Student: The target is a nucleotidyltransferase family protein from the PVC group, with this sequence: MTETELLVDCLCRLETAGIDYMLVGSMAGNYWGVPRSTHNIDFVIEYDETQVDAIVEAFQDDFFIQQISVAPGLRPPRQFNALDNRSALKVDFFRIAGDEYEFERFGRRKRITLFDQPAWIATAEDVLLQKLRWHTISPTDRQ

The starting design is a 65-residue minibinder: MTKEEFFRLLIGSKERMRAMIRELLAHPKPTPTGREVLEIVEAMIDSGSTEEFIQILWVIYRLLQ

Computed backbone of the complex, before any changes:
């Protein structure tokens, strides 16, 4: 399974499960023509404790993902991952942070069609802004 | 213009990059987030990757066309 096929598969699972999400990071950058993207698949999601089982159920048939991984994502650092058992590729999930910008960015998400799959994606401007903030906040951390 | 023409216009001239940033800020006006991106690039123009910044400006240029 390629990264593209895995991306479409993940989008389908999120859509079917009714999970609020937004494609971010390298794959969102690739869609907008942002250069030098890595191959990571990254999502921002919003969920609460009542949705933990639904998230696990959406992925567990083909992914290594457990309730013990997803529930801690409700607290800082507000992330978990799922490992695709077929390709050994990792998918990262980031729960929306509590700051105003993160909620505004999520509200600005765009509805697109990506490889014939409906998807929610971060705006080009927010992808670029996040890329620039990484450079400015972490110039020494990129060493 | 094409991506290649855009790069040839801006590569090697920070003054042309600054002029492009000001043009993008003036007409057509970007979204508030797009404005912040352009302002950050302008502030970092002397210390960052020229090629990476031109690529960022290209994405915004295309969005405003």
């Amino acid at each position: 399974m390629t990264e593209t096929e895995l991306l479409v598969d993940c989008l389908c699972r999120l859509e079917t499960a009714g999970i609020d999400y937004m494609l971010v990071g390298s794959m969102a950058g690739n869609y907008w023509g942002v250069p030098r993207s890595t191959h990571n698949i990254d999502f921002v999601i919003e969920y609460d404790e009542t949705q933990v089982d639904a998230i696990v159920e959406a992925f567990q048939d083909d992914f290594f993902i457990q309730q013990i991984s997803v529930a801690p994502g409700l607290r800082p650092p507000r992330q978990f991952n799922a490992l695709d058992n077929r390709s050994a590729l990792k998918v990262d999930f980031f729960r929306i942070a509590g700051d105003e910008y993160e909620f505004e960015r999520f509200g600005r998400r765009k509805r697109i069609t990506l490889f014939d799959q409906p998807a929610w994606i971060a705006t080009a401007e927010d992808v670029l802004l996040q890329k620039l903030r990484w450079h400015t906040i972490s110039p020494t951390d990129r060493q | 213009m094409t991506k290649e023409e855009f790069f040839r216009l801006l590569i090697g001239s920070k003054e042309r990059m600054r002029a492009m940033i000001r043009e993008l800020l003036a007409h057509p006006k970007p979204t508030p987030t797009g404005r912040e991106v352009l302002e950050i690039v302008e502030a970092m123009i002397d210390s960052g990757s020229t090629e990476e910044f031109i690529q960022i400006l290209w994405v915004i240029y295309r969005l405003l066309q």

How does it sit on the target?

Tutor: All structures and binding effects here are computed, not measured. The binder lays helices 3 and 4 against a mostly helical patch of the target. From helix 3, T33, V37, I40 and V41 cover the target's L128, L129 and L132 between them, and from helix 4, I56, V59 and I60 meet L128. Around the edge, the binder's T31 hydrogen-bonds to the target's E125, E36 forms a salt bridge with R133, Q55 rests on P35, and L63 reaches W32, A124 and E125.

Student: Each step makes replacements in the best design so far, the reference. What happens with V37→Q? The valine lies against the target's L128, L129 and L132.

Tutor: Predicted affinity decreases sharply, and the binder has no reliable placement. Glutamine probably brings too long and polar a side chain into a hydrophobic cluster, where its amide would lack partners.

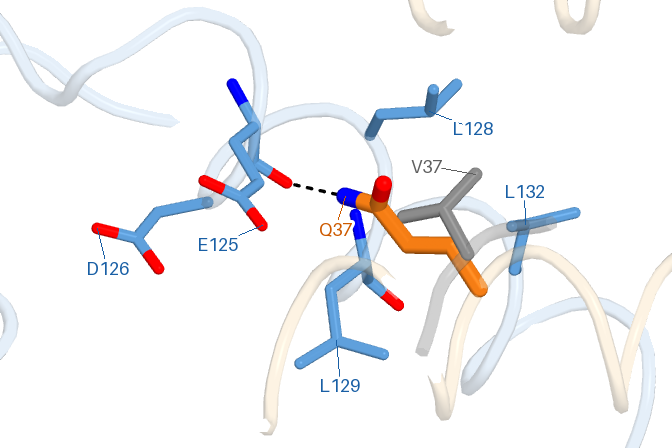
V37→Q beside the target's L128, L129 and L132, with the old side chain in gray, the new one in orange and target residues in blue. Only one of the repeated predictions is pictured each time, with dashes for its possible hydrogen bonds; some don't hold up in repeat predictions, and the text doesn't count them.

Student: And M44→H, in helix 3? The methionine makes no consistent contact with the target.

Tutor: Predicted affinity increases, and this becomes the reference. The histidine has no consistent contact either, so the contacts don't explain the gain.

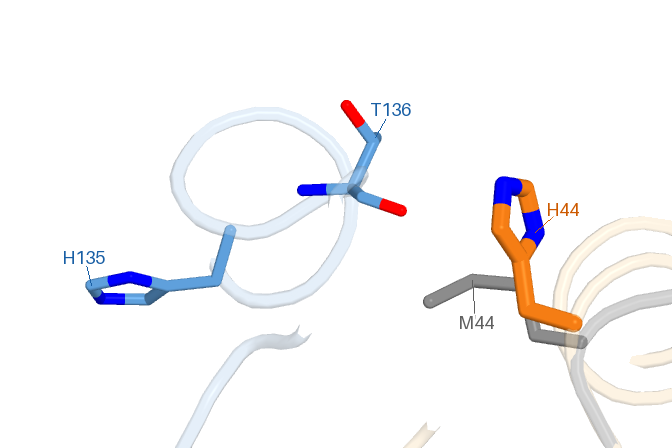
M44→H with the target's H135 and T136.

Student: In helix 4, V59 touches the target's L128. What does V59→I do?

Tutor: Computed binding is about level, so the reference keeps valine. Isoleucine holds on to L128 and also reaches the target's V34. There seems to be room for the extra carbon, but little reward for it.

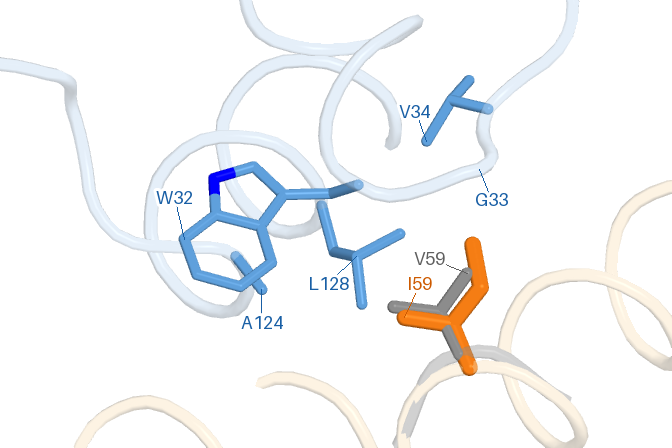
V59→I with the target's V34, L128 and nearby residues.

Student: What about the same replacement among the target's L128, L129 and L132, V37→I?

Tutor: It is a far poorer predicted binder, with no dependable pose. Isoleucine is hydrophobic and branched like valine, so polarity cannot be the whole story at this position. Both it and glutamine are larger than valine, which suggests a tightly limited space.

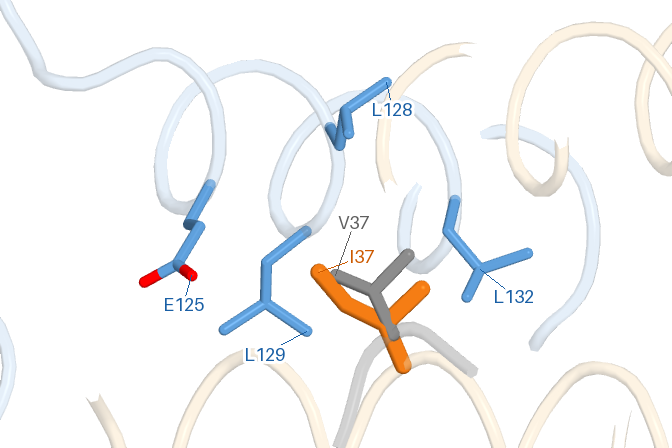
V37→I among the target's E125, L128, L129 and L132.

Student: The binder's E36 lies against the target's L129 and pairs with R133. How does E36→I fare?

Tutor: Computed binding goes down a long way. Isoleucine touches the target's Y101 and R133 but leaves L129, and the binder's H44 now meets T136, hinting at a shifted pose. An uncharged side chain cannot form the salt bridge, and the new contacts apparently don't make up for it.

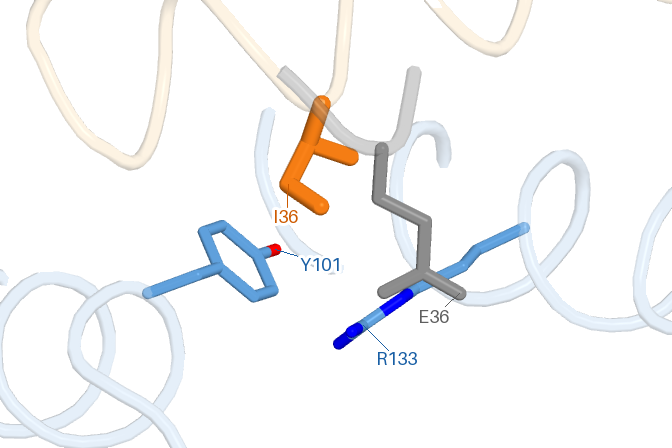
E36→I with the target's Y101 and R133, the old binder overlaid on the new pose.

Student: In the current reference, E52 of helix 4 rests against the target's K131 and forms a salt bridge with it. What follows from E52→N?

Tutor: Predicted affinity is much lower. Asparagine makes no lasting contact with the target. Being shorter and neutral, it probably lacks both the reach and the charge to engage the lysine.

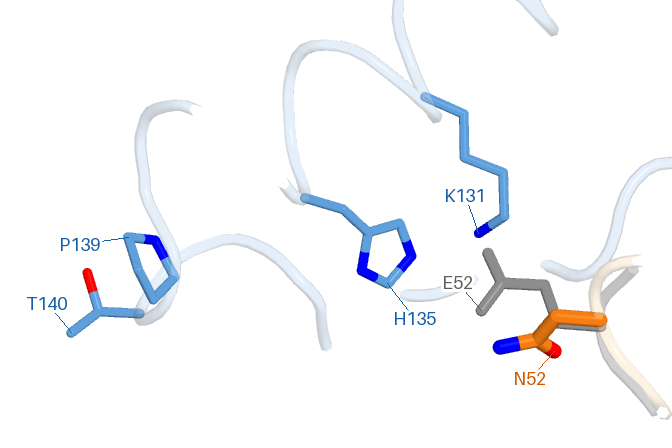
E52→N with the target's K131, H135, P139 and T140.

Student: Take S47→D/Q55→T. S47 is in a loop with no regular target contact, while Q55 touches the target's P35 and hydrogen-bonds to the backbone of G33.

Tutor: The pair gives a better predicted binder, and both are carried forward. D47 grazes the target's T140 and Q143, while T55 only brushes G33, V34 and P35. Such light contacts don't account for the gain, and neither replacement can be credited alone. The glutamine's hydrogen bond is evidently dispensable in this combination.

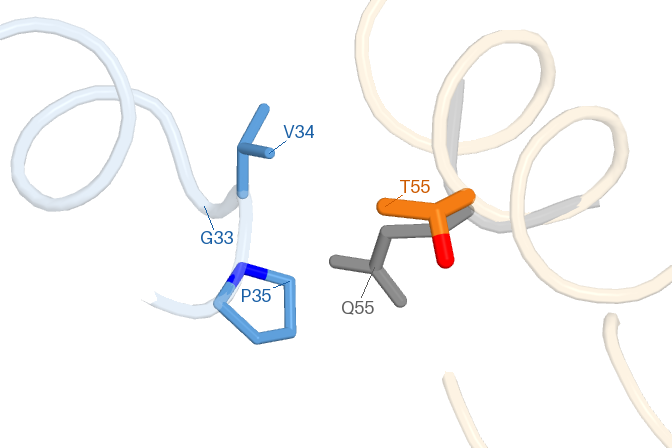
Q55→T beside the target's G33, V34 and P35.

Student: What about A43→E, where the helix 3 alanine has no stable contact with the target?

Tutor: Predicted affinity is essentially unchanged, and the reference stands. The glutamate finds no stable partner, so it probably faces solvent. The binder's E52 also stops packing against the target's K131, at no apparent cost.

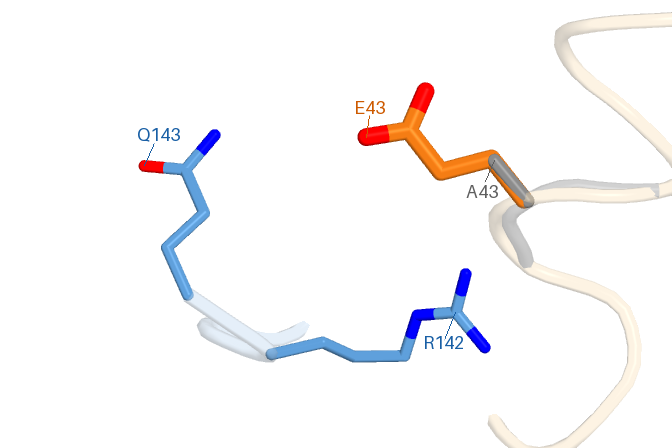
A43→E with the target's R142 and Q143.

Student: How does E52→S/L63→I turn out? E52 pairs with the target's K131, and L63 touches W32, A124 and E125.

Tutor: Predicted affinity decreases steeply, and no trustworthy pose emerges. Serine cannot make the salt bridge, which fits the asparagine result. Isoleucine branches closer to the backbone than leucine and may also fit badly, but this step cannot separate the two effects.

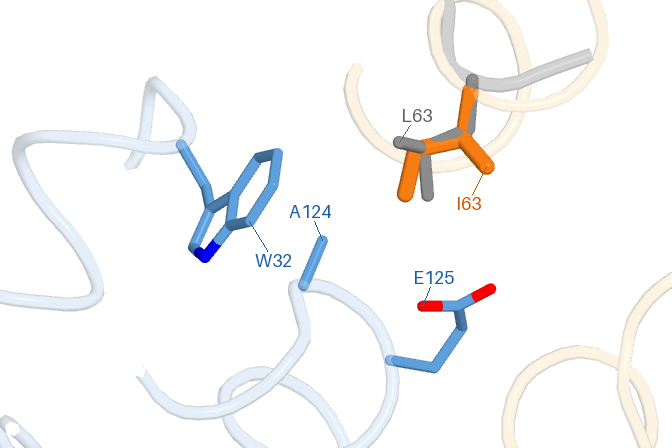
L63→I with the target's W32, A124 and E125, the variant overlaid on the earlier design's pose.

Student: The binder's I56 sits on the target's L128 and L132. What does I56→A do?

Tutor: Computed binding holds roughly steady, so isoleucine stays. Alanine keeps only L128. Elsewhere, the binder's V41 leaves L132, H44 gains T136, and E52 packs against H135 instead of K131. The interface seems able to readjust around a smaller side chain here.

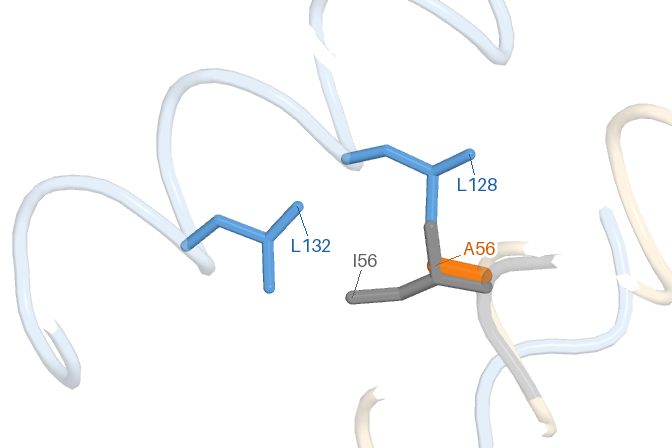
I56→A beside the target's L128 and L132.

Student: V37→Q comes up again, now on the updated reference, with the valine still against L128, L129 and L132. What is the result?

Tutor: Once more predicted affinity is far lower, and the binder lacks a convincing placement. The replacements adopted since do not rescue it, as would be expected if the trouble is local fit among the target's leucines.

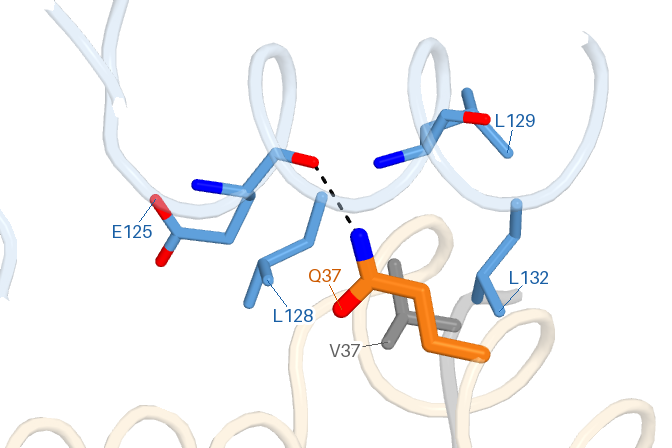
V37→Q with the target's E125, L128, L129 and L132.

Student: What about E36→Y/F53→M? E36 has its contacts with L129 and R133, and F53, in helix 4, lies against the target's L132 in this reference.

Tutor: This is a poorer predicted binder. Tyrosine keeps L129 but loses the salt bridge to R133, and methionine does not stay in touch with the target. Either loss could be responsible, or both.

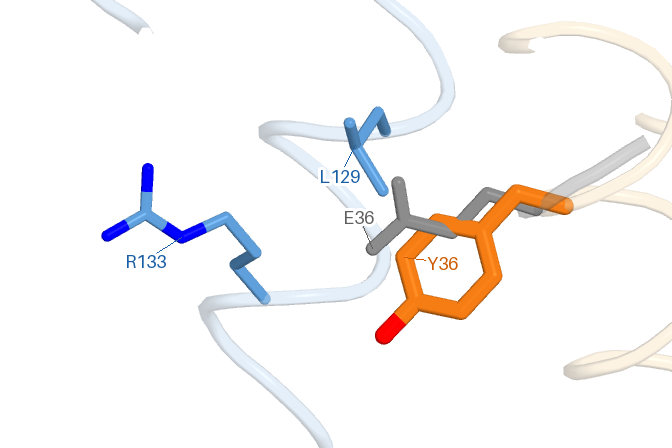
E36→Y beside the target's L129 and R133.

Student: And G34→S/D46→E? The binder's G34 just skims the target's E125, and D46 is a loop residue with no persistent contact.

Tutor: Computed binding goes down. Serine skims E125 much as glycine does, and E46 finds no partner. Farther off, the binder's L63 loses the target's W32 and E125. A small shift in how the binder sits might be the cause, though it can't be assigned to either replacement.

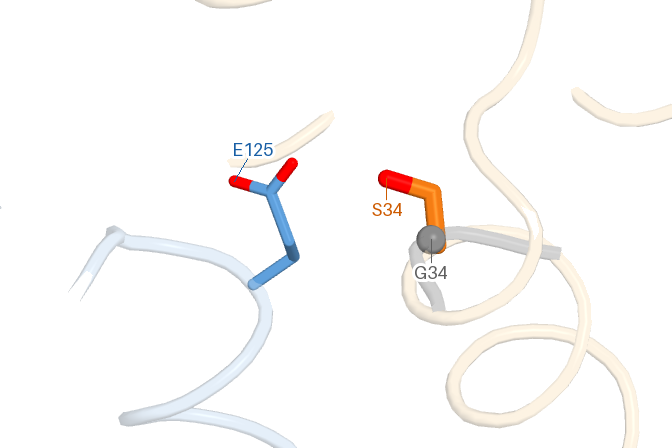
G34→S next to the target's E125.

Student: Consider T33→D/D46→P. T33 nestles against the target's E125, D126 and L129, while D46 has no regular partner.

Tutor: Predicted affinity decreases greatly, leaving no credible pose. Aspartate would put a negative charge beside the acidic E125 and D126, so repulsion is plausible. Proline could also distort the binder's loop, and the two causes remain entangled.

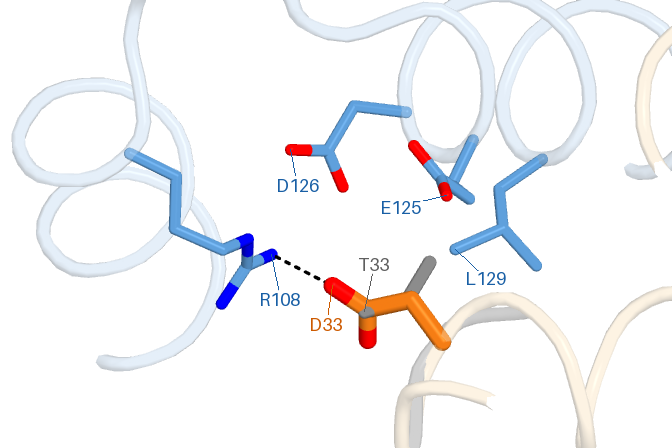
T33→D with the target's R108, E125, D126 and L129.

Student: What does L63→M do by itself, given the leucine's contacts with W32, A124 and E125?

Tutor: Predicted affinity is lower. Methionine retains A124 and E125 but loses the target's W32. Its slimmer, more flexible chain may fill this edge of the site less well than leucine does.

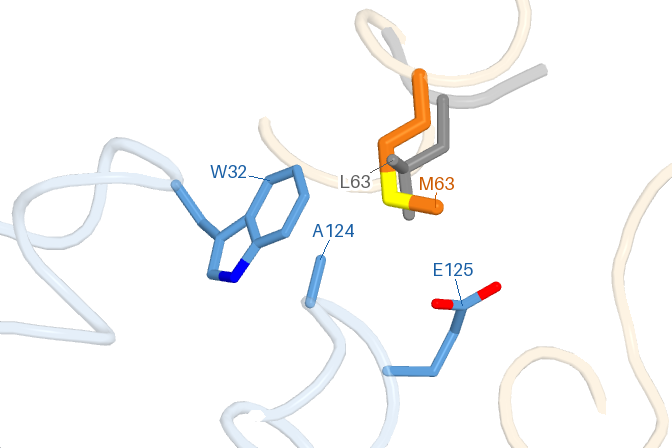
L63→M with the target's W32, A124 and E125.

Student: And F53→L, where the ring touches the target's L132?

Tutor: Computed binding goes down. Leucine makes no sustained target contact, and the binder also loses the packing of V41 on L132 and of E52 on K131. Like methionine, leucine fails to hold L132, so the ring probably supplies the needed reach and may brace its neighbours.

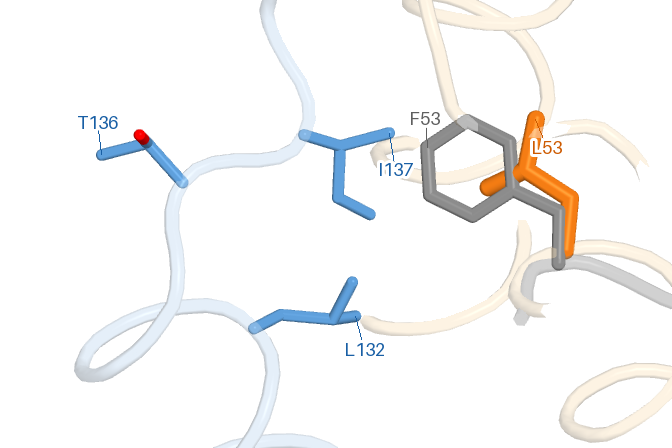
F53→L with the target's L132, T136 and I137.

Student: What comes of G34→A/I56→Y? G34 has its faint contact with E125, and I56 sits on L128 and L132.

Tutor: Predicted affinity is higher, and both replacements enter the reference. Tyrosine keeps L128 and L132 and adds the target's K131, while alanine still only skims E125. The binder's T55 settles onto V34, E52 no longer packs against K131, and L63 leaves E125. The ring may cover more of the patch, including the lysine's hydrocarbon stem, and alanine may steady helix 3, but their shares are unknown.

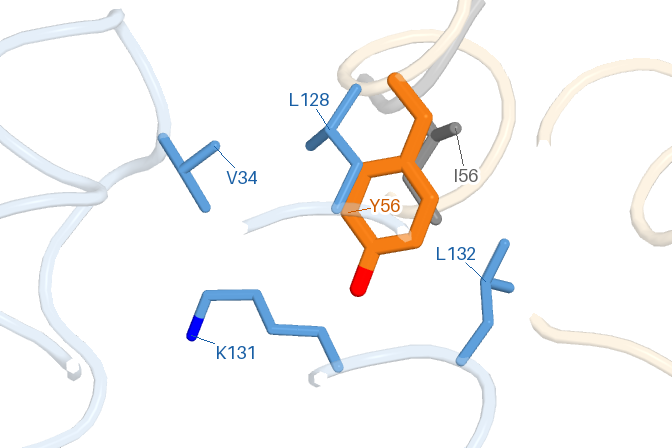
I56→Y with the target's V34, L128, K131 and L132.

Student: The binder's I40 also touches L132. How does I40→F do?

Tutor: Predicted affinity decreases, so isoleucine remains. Phenylalanine still touches the target's L132, but the binder's V41 loses it. The ring may crowd out its neighbour without gaining a new partner.

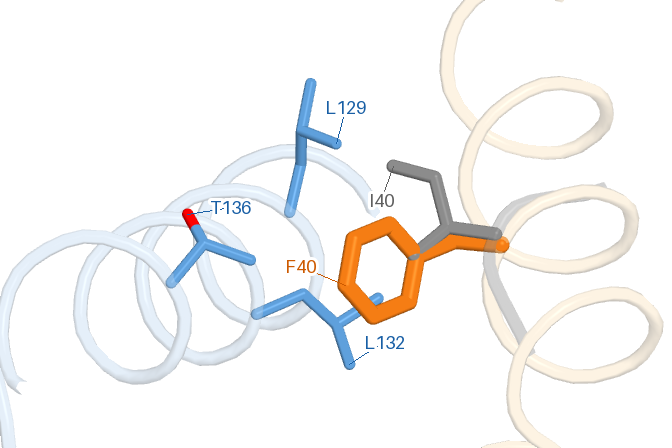
I40→F with the target's L129, L132 and T136.

Student: Which design is the best overall?

Tutor: The one carrying G34→A/M44→H/S47→D/Q55→T/I56→Y. It is a far better predicted binder than the start, and its interface is modelled with confidence. Its sequence is: MTKEEFFRLLIGSKERMRAMIRELLAHPKPTPTAREVLEIVEAHIDDGSTEEFITYLWVIYRLLQ

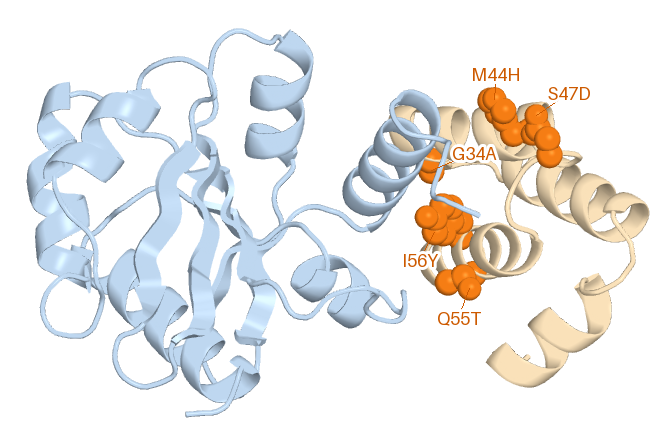
The whole final complex, with the target in pale blue, the binder in pale orange and the side chains that differ from the start as orange spheres.

Student: So what does this target want from a binder?

Tutor: The predictions favor close hydrophobic cover of the target's L128, L129 and L132. On the binder, that means valine at 37, isoleucine at 40 and phenylalanine at 53, supported by V41, V59 and I60. Position 56 is more forgiving: alanine is tolerated, and tyrosine does well together with alanine at 34. Leucine is preferred at 63, against the target's A124.

At the rim, they favor glutamate at 36 for the target's R133, and the best design keeps T31 and T33 beside the acidic E125. Glutamate is also preferred to shorter neutral residues at 52, although its pairing with K131 is not among the final design's steady contacts. H44, D47 and T55 belong to the favored design for reasons the contacts leave unclear.

The things to avoid are a larger side chain at 37, a phenylalanine at 40, loss of the ring at 53 or of the charge at 36 or 52, and, more tentatively, an acid at 33 or a proline at 46.